A phenylalanine on one of the target's strands marked the binding site, with small residues nearby and a tyrosine and several charged side chains around the edge. The target was an amino acid-binding protein from Eggerthellaceae, possibly a single domain of it, and the design was a 63-residue minibinder. Every structure and binding outcome here was predicted from a modelled interface, not measured.

Target sequence: MIDQLTVFLGNTEGRLTALCKALGDAGIQMHALALADTTDYGLVRIICDNPAKAMASLGEEGFAASLAKVVAVEVPNVPGGLAQVFGVFDGTELNIEYCYCFADARRSAIVALKTGEEAMELLTKAGFTVLHPNDLYAA

Starting binder: GRERELRKVIHILRDLMDVDLINPSDHERNTIKIVLKQMGFTDLDEAQEELLALNAEIEAAAQ

Structure prediction before any mutation:
């Protein structure tokens, strides 16, 4: 599974810019950023090249951040490719809490899935490419 | 009221930390205080204890 950085932004304007600047100043390359916003607060979900360093740096800057585990899988580059990926879970009891798409340096479409680790084996057996830390993190 | 605001913070923390808040670590306790402060609470130690007590009531009622 991949570490997702989750950051609480509250309702204060300019915090997203400050977050991106803090990560840039720490030398962190972002692969994905997804904003989950409500009336009362915002959360930002980030896939990056060094989640541990990002956590340490954001903690020093006073951000409320945590790491969550997600499954990252390549999406077939055809119409209906996402439907093929999600179809793997038909008839299972796996719950996908949320998901978001991004492109990596290889220009592949990737979906991040907040779900149980059992999804990795199901996706692999179905012939999909599941990403691991070596695929996304800096050496 | 105060309870309504604490319920909002519980929801945020469940989304943020992927934990159920029963026995938070020292790091998790610090994160709770940061969120409480940003949500406008003062006297953060008292608010944190109220939040954890309220969470325990919510989880007990869910079962």
């Amino acid at each position: 599974m991949i570490d997702q950085l989750t950051v609480f932004l509250g309702n204060t304007e300019g915090r997203l810019t400050a977050l991106c600047k803090a990560l840039g100043d720490a030398g962190i390359q972002m692969h994905a950023l997804a904003l989950a916003d409500t009336t009362d607060y915002g959360l930002v979900r980030i896939i990056c090249d060094n989640p541990a360093k990002a956590m340490a740096s954001l903690g020093e800057e006073g951000f409320a951040a945590s790491l969550a585990k997600v499954v990252a899988v390549e999406v077939p580059n055809v119409p209906g490719g996402l439907a093929q990926v999600f179809g793997v879970f038909d008839g299972t009891e796996l719950n996908i809490e949320y998901c978001y798409c991004f492109a990596d340096a290889r220009r592949s479409a990737i979906v991040a899935l907040k779900t149980g680790e059992e999804a990795m084996e199901l996706l692999t057996k179905a012939g999909f490419t599941v990403l691991h830390p070596n695929d996304l993190y800096a050496a | 009221g105060r309870e309504r605001e604490l319920r909002k913070v519980i929801h945020i923390l469940r989304d943020l930390m992927d934990v159920d808040l029963i026995n938070p670590s020292d790091h998790e306790r610090n994160t709770i205080k940061i969120v409480l402060k940003q949500m406008g609470f003062t006297d953060l130690d008292e608010a944190q204890e109220e939040l954890l007590a309220l969470n325990a009531e919510i989880e007990a009622a869910a079962q």

In the starting model, binder residues Ile12, Leu16, Val35, Gln38 and Met39 gathered around target Phe8, while binder Lys8 formed a salt bridge with target Asp40. Each candidate changed the running best, initially this design, and was compared with it.

## Candidate 1

The change p.Asp18Glu lengthened an acidic loop residue that paired with target Lys114 and lay near the like charge of target Glu97. Neither the running best nor the variant was predicted to be the better binder. Glu18 kept the salt bridge and touched target Ala68, suggesting that either acid could serve. Asp18 stayed.

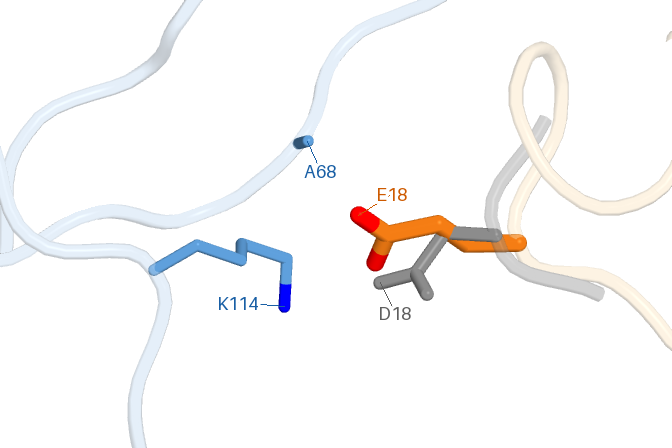
The p.Asp18Glu change beside target Ala68 and Lys114, with the old side chain gray, the new one orange and target residues blue. Only one of the repeated predictions is pictured each time, with dashes for its possible hydrogen bonds; the text counts only contacts that most of the models share.

## Candidate 2

In the second helix, p.Ile34Trp enlarged a residue resting on target Ala64. Its predicted influence on binding was neutral, and it was not kept. The indole also covered target Gly62 and Phe63, but contacts shifted elsewhere: binder Met17 engaged the target, while binder Asp15 lost its hydrogen bond to target Tyr41. Gains and losses may have cancelled.

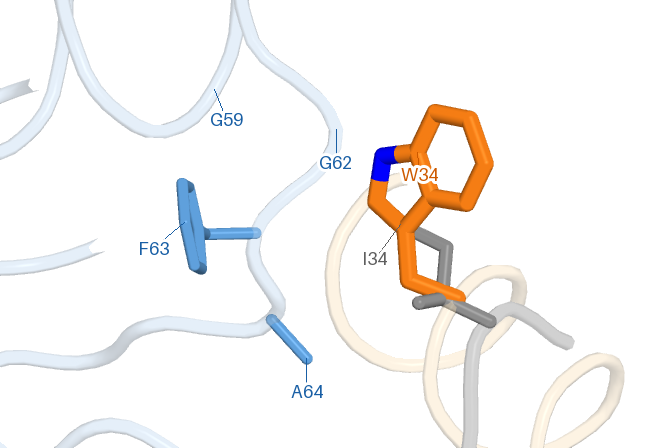
The p.Ile34Trp change with target Gly59, Gly62, Phe63 and Ala64.

## Candidate 3

The change p.Ile34Val shortened the same side chain over target Ala64. Predicted binding was about the same. Valine still reached Ala64, so this spot seemed to accept hydrophobic residues of quite different sizes. Ile34 remained.

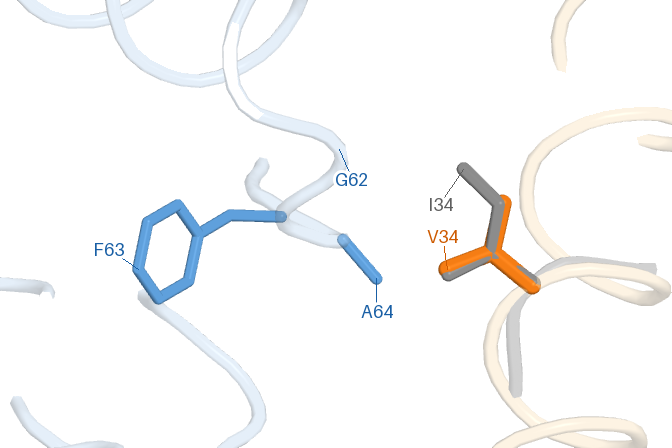
The p.Ile34Val change with target Gly62, Phe63 and Ala64.

## Candidate 4

The change p.Ile22Arg put a charge on a loop residue with no lasting target contact. Our model estimated that it boosted binding greatly, and this became the running best. Arg22 made no lasting contact either, but the interface rearranged. Binder Met17 settled against target Thr6 and Phe8, binder Leu16 traded target Thr6 and Val7 for Tyr41, and binder Asp15 lost its hydrogen bond to Tyr41. The effect was presumably indirect, and the contacts did not reveal its cause.

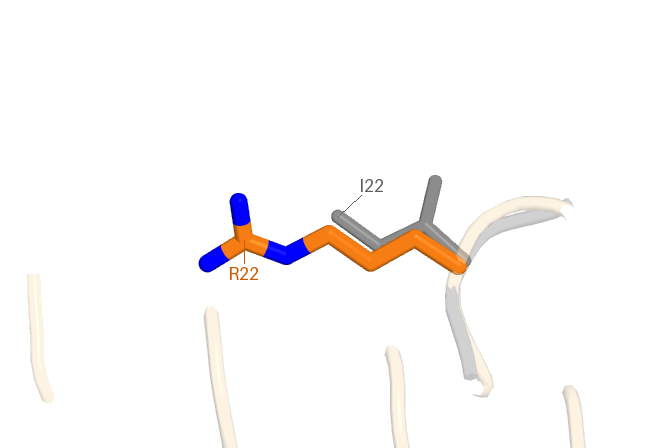
The p.Ile22Arg change, with the old binder overlaid on the new pose and no target residue near enough to draw.

## Candidate 5

This candidate combined p.Met17Asp, p.Asp18Ser and p.Val19Leu. Met17, in the first helix, had lain against target Thr6, Phe8, Ala65 and Ser66, with a backbone hydrogen bond to Ser66. Asp18 had met target Ala68 and Lys114, and Val19 had grazed Ser66. Predicted binding strength was far lower than for the running best, which stood.

The binder shifted, leaving Asp17 against Ala68, Ser18 brushing target Ser66 and Leu67, and Leu19 without a stable partner. Losing both the methionine's packing and the salt bridge to Lys114 was a plausible cause, though this candidate could not separate the changes.

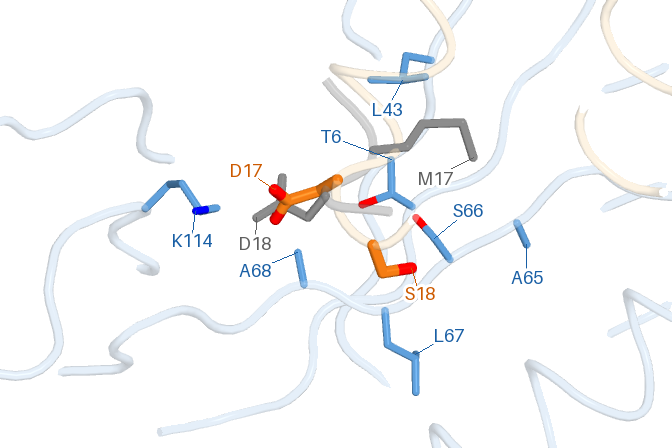
The p.Met17Asp and p.Asp18Ser changes with target Thr6, Leu43, Ala65, Ser66, Leu67, Ala68 and Lys114.

## Candidate 6

The change p.Met17Leu placed a branched hydrophobic residue where methionine had spanned target Thr6, Phe8, Ala65 and Ser66. The variant was dropped, as it was predicted to bind far worse. Leucine kept most of those contacts, including the backbone hydrogen bond, but missed Ala65. Binder Asp18 also lost its salt bridge, and binder Thr31 its hydrogen bond to the Ala65 backbone. The shorter, branched shape may have unsettled its neighbors.

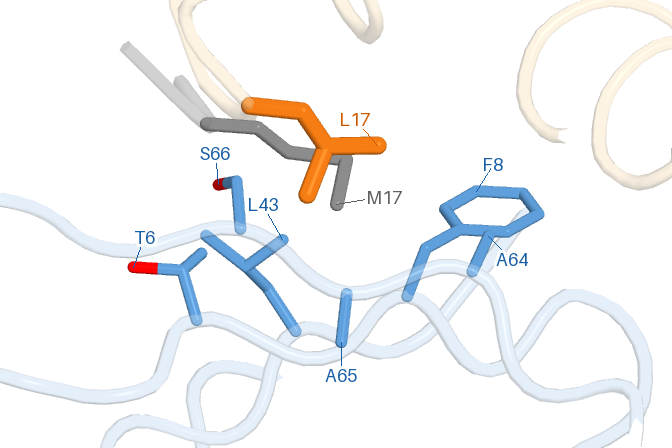
The p.Met17Leu change with target Thr6, Phe8, Leu43, Ala64, Ala65 and Ser66.

## Candidate 7

The change p.Asp18Phe put an aromatic ring in place of the acid that touched target Ala68 and paired with Lys114. Of the two designs, the running best was the better predicted binder, and it was retained. Phe18 lay against target Ala68, Glu97 and Lys114, while binder Met17 lost target Thr6. Nonpolar contact apparently could not replace a charge pair on this charged patch.

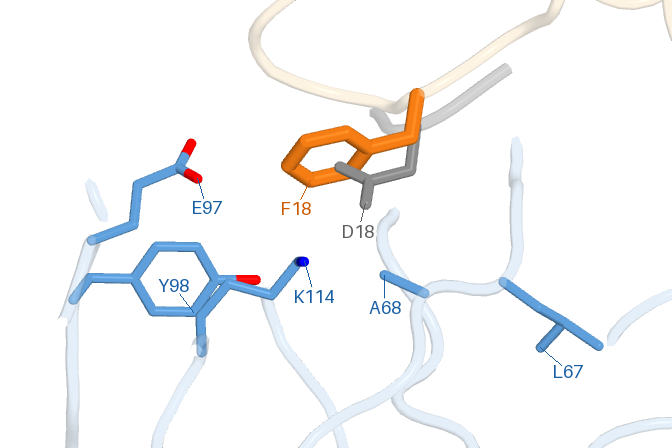
The p.Asp18Phe change with target Leu67, Ala68, Glu97, Tyr98 and Lys114.

## Candidate 8

The change p.Met17Gly removed the side chain lying over target Thr6, Phe8, Ala65 and Ser66. It was predicted to disfavor binding strongly and was discarded. Gly17 only skimmed Ser66, the binder moved, and binder Leu16 left target Tyr41 and Leu43. The methionine side chain probably helped hold the pose.

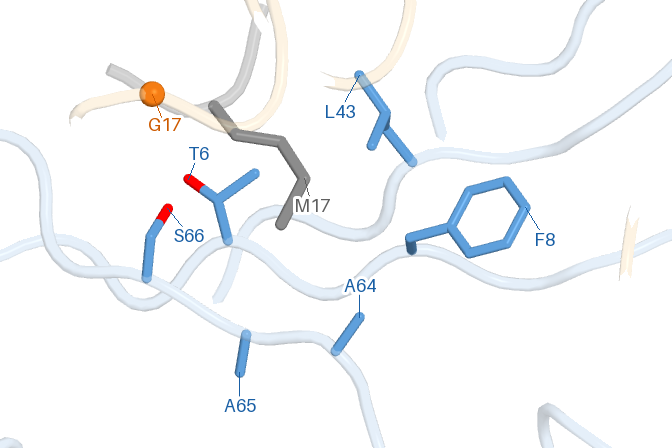
The p.Met17Gly change with target Thr6, Phe8, Leu43, Ala64, Ala65 and Ser66.

## Candidate 9

With p.Met17Gln, a polar side chain of similar length replaced the methionine beside target Phe8. Predicted binding was far weaker, so Met17 stayed. The model found no reliable placement for the binder, leaving no contacts to interpret. An amide may have been too polar for this spot.

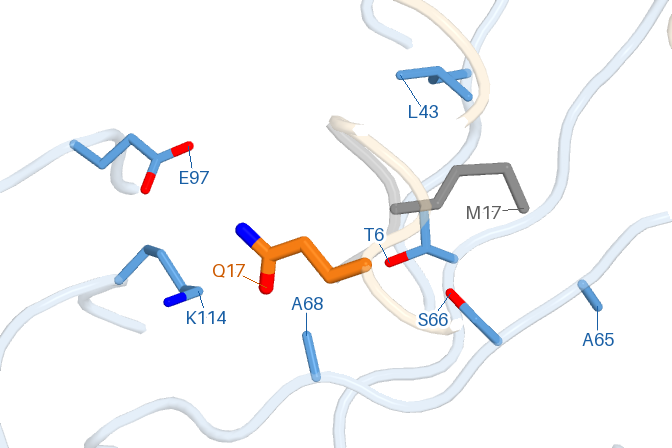
The p.Met17Gln change with target Thr6, Leu43, Ala65, Ser66, Ala68, Glu97 and Lys114.

## Candidate 10

The change p.Met17Ile tried a beta-branched residue at the same contact with target Phe8. Our model estimated that it diminished binding sharply, and it was set aside. Again the pose was uncertain. Taken together, the substitutions suggested that this position needed methionine's combination of reach, flexibility and nonpolar character.

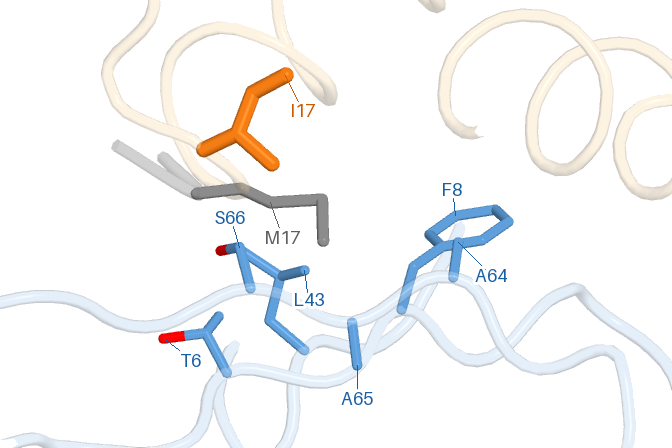
The p.Met17Ile change with target Thr6, Phe8, Leu43, Ala64, Ala65 and Ser66.

## Candidate 11

In the first helix, p.Leu16Glu made an acid of a residue touching target Tyr41 and Leu43. Predicted binding strength was higher than for the running best, which this variant replaced. Glu16 kept both contacts and added a hydrogen bond to Tyr41, while binder Lys8 regained its salt bridge with target Asp40. Glutamate probably suited this edge because its methylene groups could pack while its carboxylate met the tyrosine.

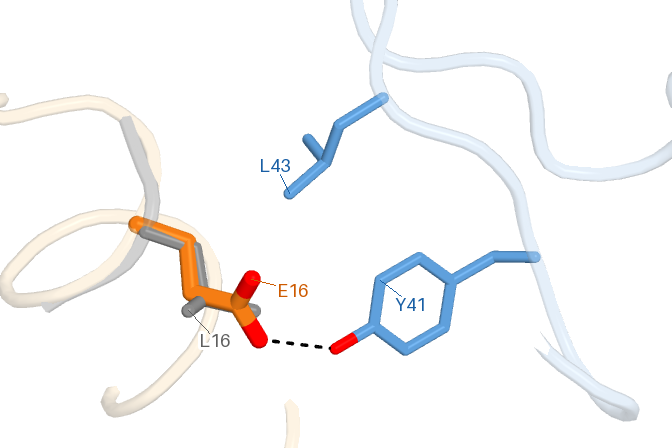
The p.Leu16Glu change with target Tyr41 and Leu43.

## Candidate 12

In the second helix, p.His27Arg replaced a residue resting on target Met55. The prediction showed no gain and no loss, so His27 stayed. Arginine also leaned on Met55 and found no charged partner, which may explain the tie.

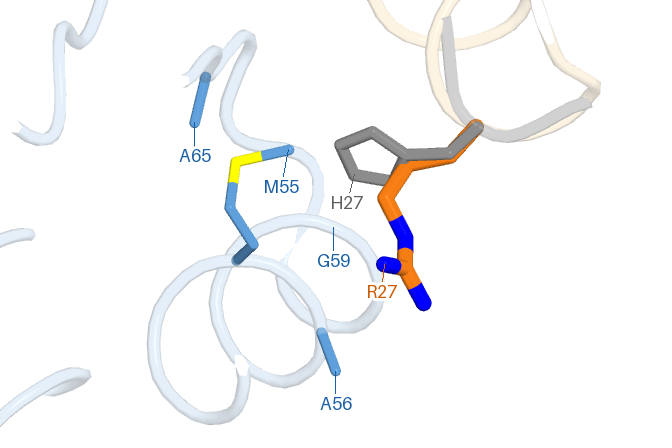
The p.His27Arg change with target Met55, Ala56, Gly59 and Ala65.

## Candidate 13

The change p.Ala53Arg altered a third-helix position with no persistent target contact. Neither design emerged as the better predicted binder, and the running best stood. Arg53 likewise stayed clear of the target, consistent with a position outside the interface.

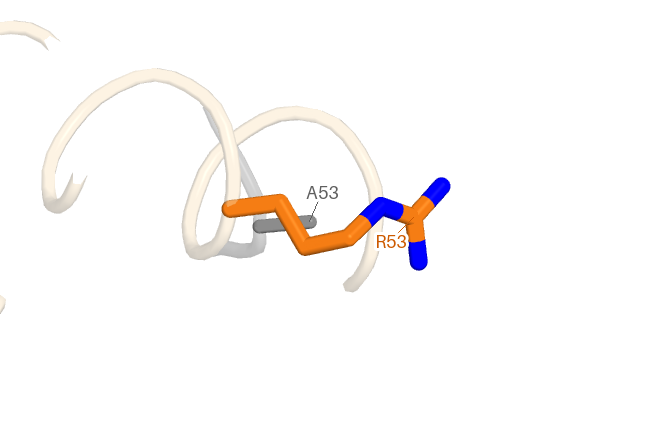
The p.Ala53Arg change, with no target residue near enough to draw.

## Candidate 14

This candidate joined p.Ile12Met, p.Thr31Leu and p.Ile34Met. Ile12 had touched target Phe8 and Tyr41, and Ile34 target Gly62, Phe63 and Ala64. Thr31 had rested on Ala64 and hydrogen-bonded to the target Ala65 backbone. The set was predicted to disfavor binding heavily and was not kept.

Met12 additionally reached target Leu43, Met34 kept the old contacts, and Leu31 touched Ala64 and Ala65 without the hydrogen bond. Binder Glu16 lost its bond to Tyr41. Longer side chains may have disturbed the fit, but no single change could be blamed.

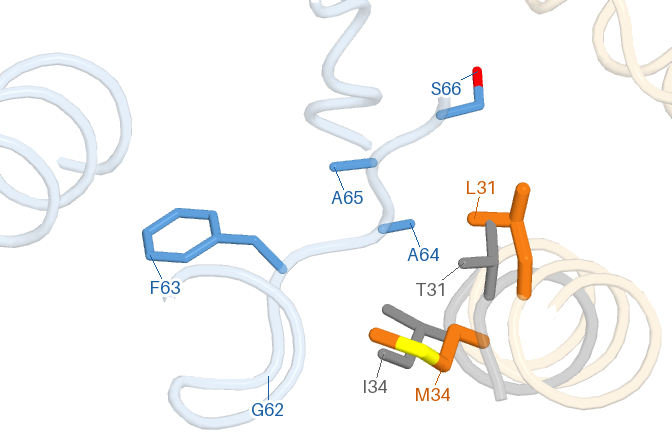
The p.Ile34Met and p.Thr31Leu changes with target Gly62, Phe63, Ala64, Ala65 and Ser66.

## Candidate 15

Here p.His27Phe, p.Thr31Val and p.Ala53Arg came together. His27 had touched target Met55, Thr31 had met target Ala64 and the Ala65 backbone, and Ala53 had no regular partner. Predicted binding was stronger, and all three were carried forward.

Phe27 covered Met55 and target Gly59, Val31 kept Ala64 without the hydrogen bond, and binder Met17 gained Ala64. Arg53 remained apart and had been neutral alone, so improved nonpolar packing at position 27, 31 or both was the likelier explanation.

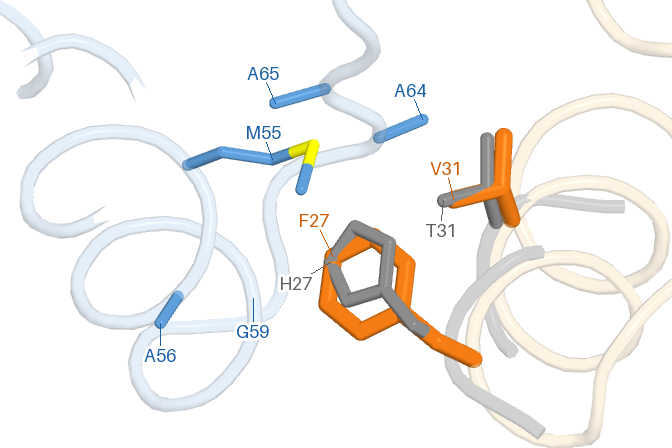
The p.His27Phe and p.Thr31Val changes with target Met55, Ala56, Gly59, Ala64 and Ala65.

## Candidate 16

In the first helix, p.Lys8Arg exchanged the base paired with target Asp40. Our model estimated that binding was essentially unchanged, and Lys8 stayed. Arginine formed the same salt bridge, suggesting that either positive side chain would do.

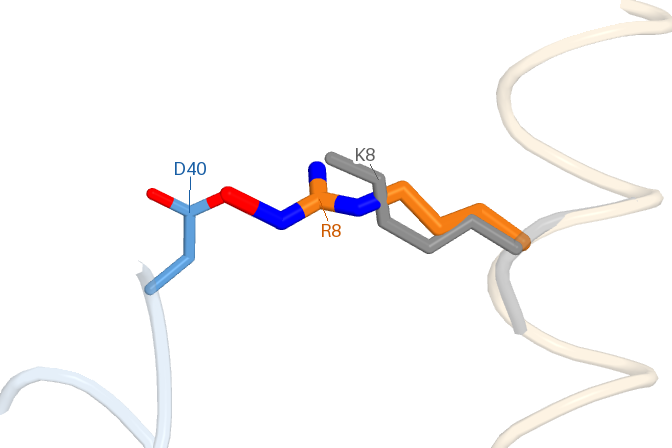
The p.Lys8Arg change with target Asp40.

## The resulting design

Candidate 15 was the best overall, carrying p.Leu16Glu, p.Ile22Arg, p.His27Phe, p.Thr31Val and p.Ala53Arg. It had a confidently modelled interface and was predicted to bind far better than the start.

Final binder: GRERELRKVIHILRDEMDVDLRNPSDFERNVIKIVLKQMGFTDLDEAQEELLRLNAEIEAAAQ

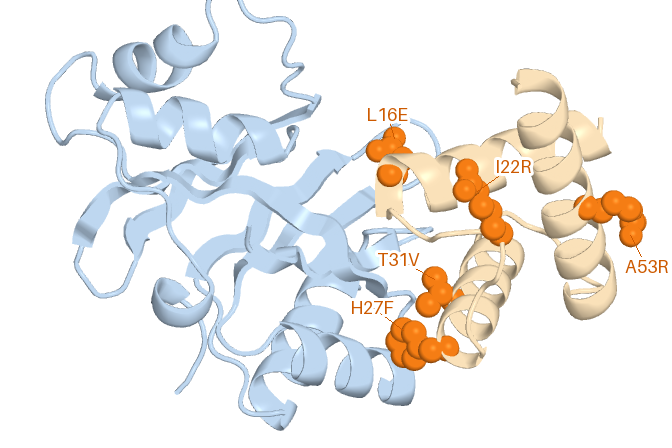
The final complex, with the target pale blue, the binder pale orange and side chains differing from the start as orange spheres.

## What the predictions favored

The predictions favored a largely nonpolar cluster around target Phe8, made from binder Ile12, Met17, Val35, Gln38 and Met39. Met17 also hydrogen-bonded through the backbone to target Ser66, and it tolerated none of the replacements tried, even hydrophobic ones. Along the binder's second helix, the favored combination put an aromatic residue at 27 over target Met55 and Gly59, and a compact hydrophobic one at 31 on target Ala64. Position 34 accepted valine through tryptophan.

At the rim, the models favored polar partners: a base at binder position 8 for target Asp40, an acid at 18 for target Lys114, and glutamate at 16 for target Tyr41. In the final model, Glu16 also paired with target Arg45, despite lying near target Glu97. Arginine was strongly favored at binder position 22, without direct contact. The changes to avoid, by these predictions, were replacing Met17, trading the acid at 18 for an aromatic ring, and putting longer side chains at 12, 31 and 34 together.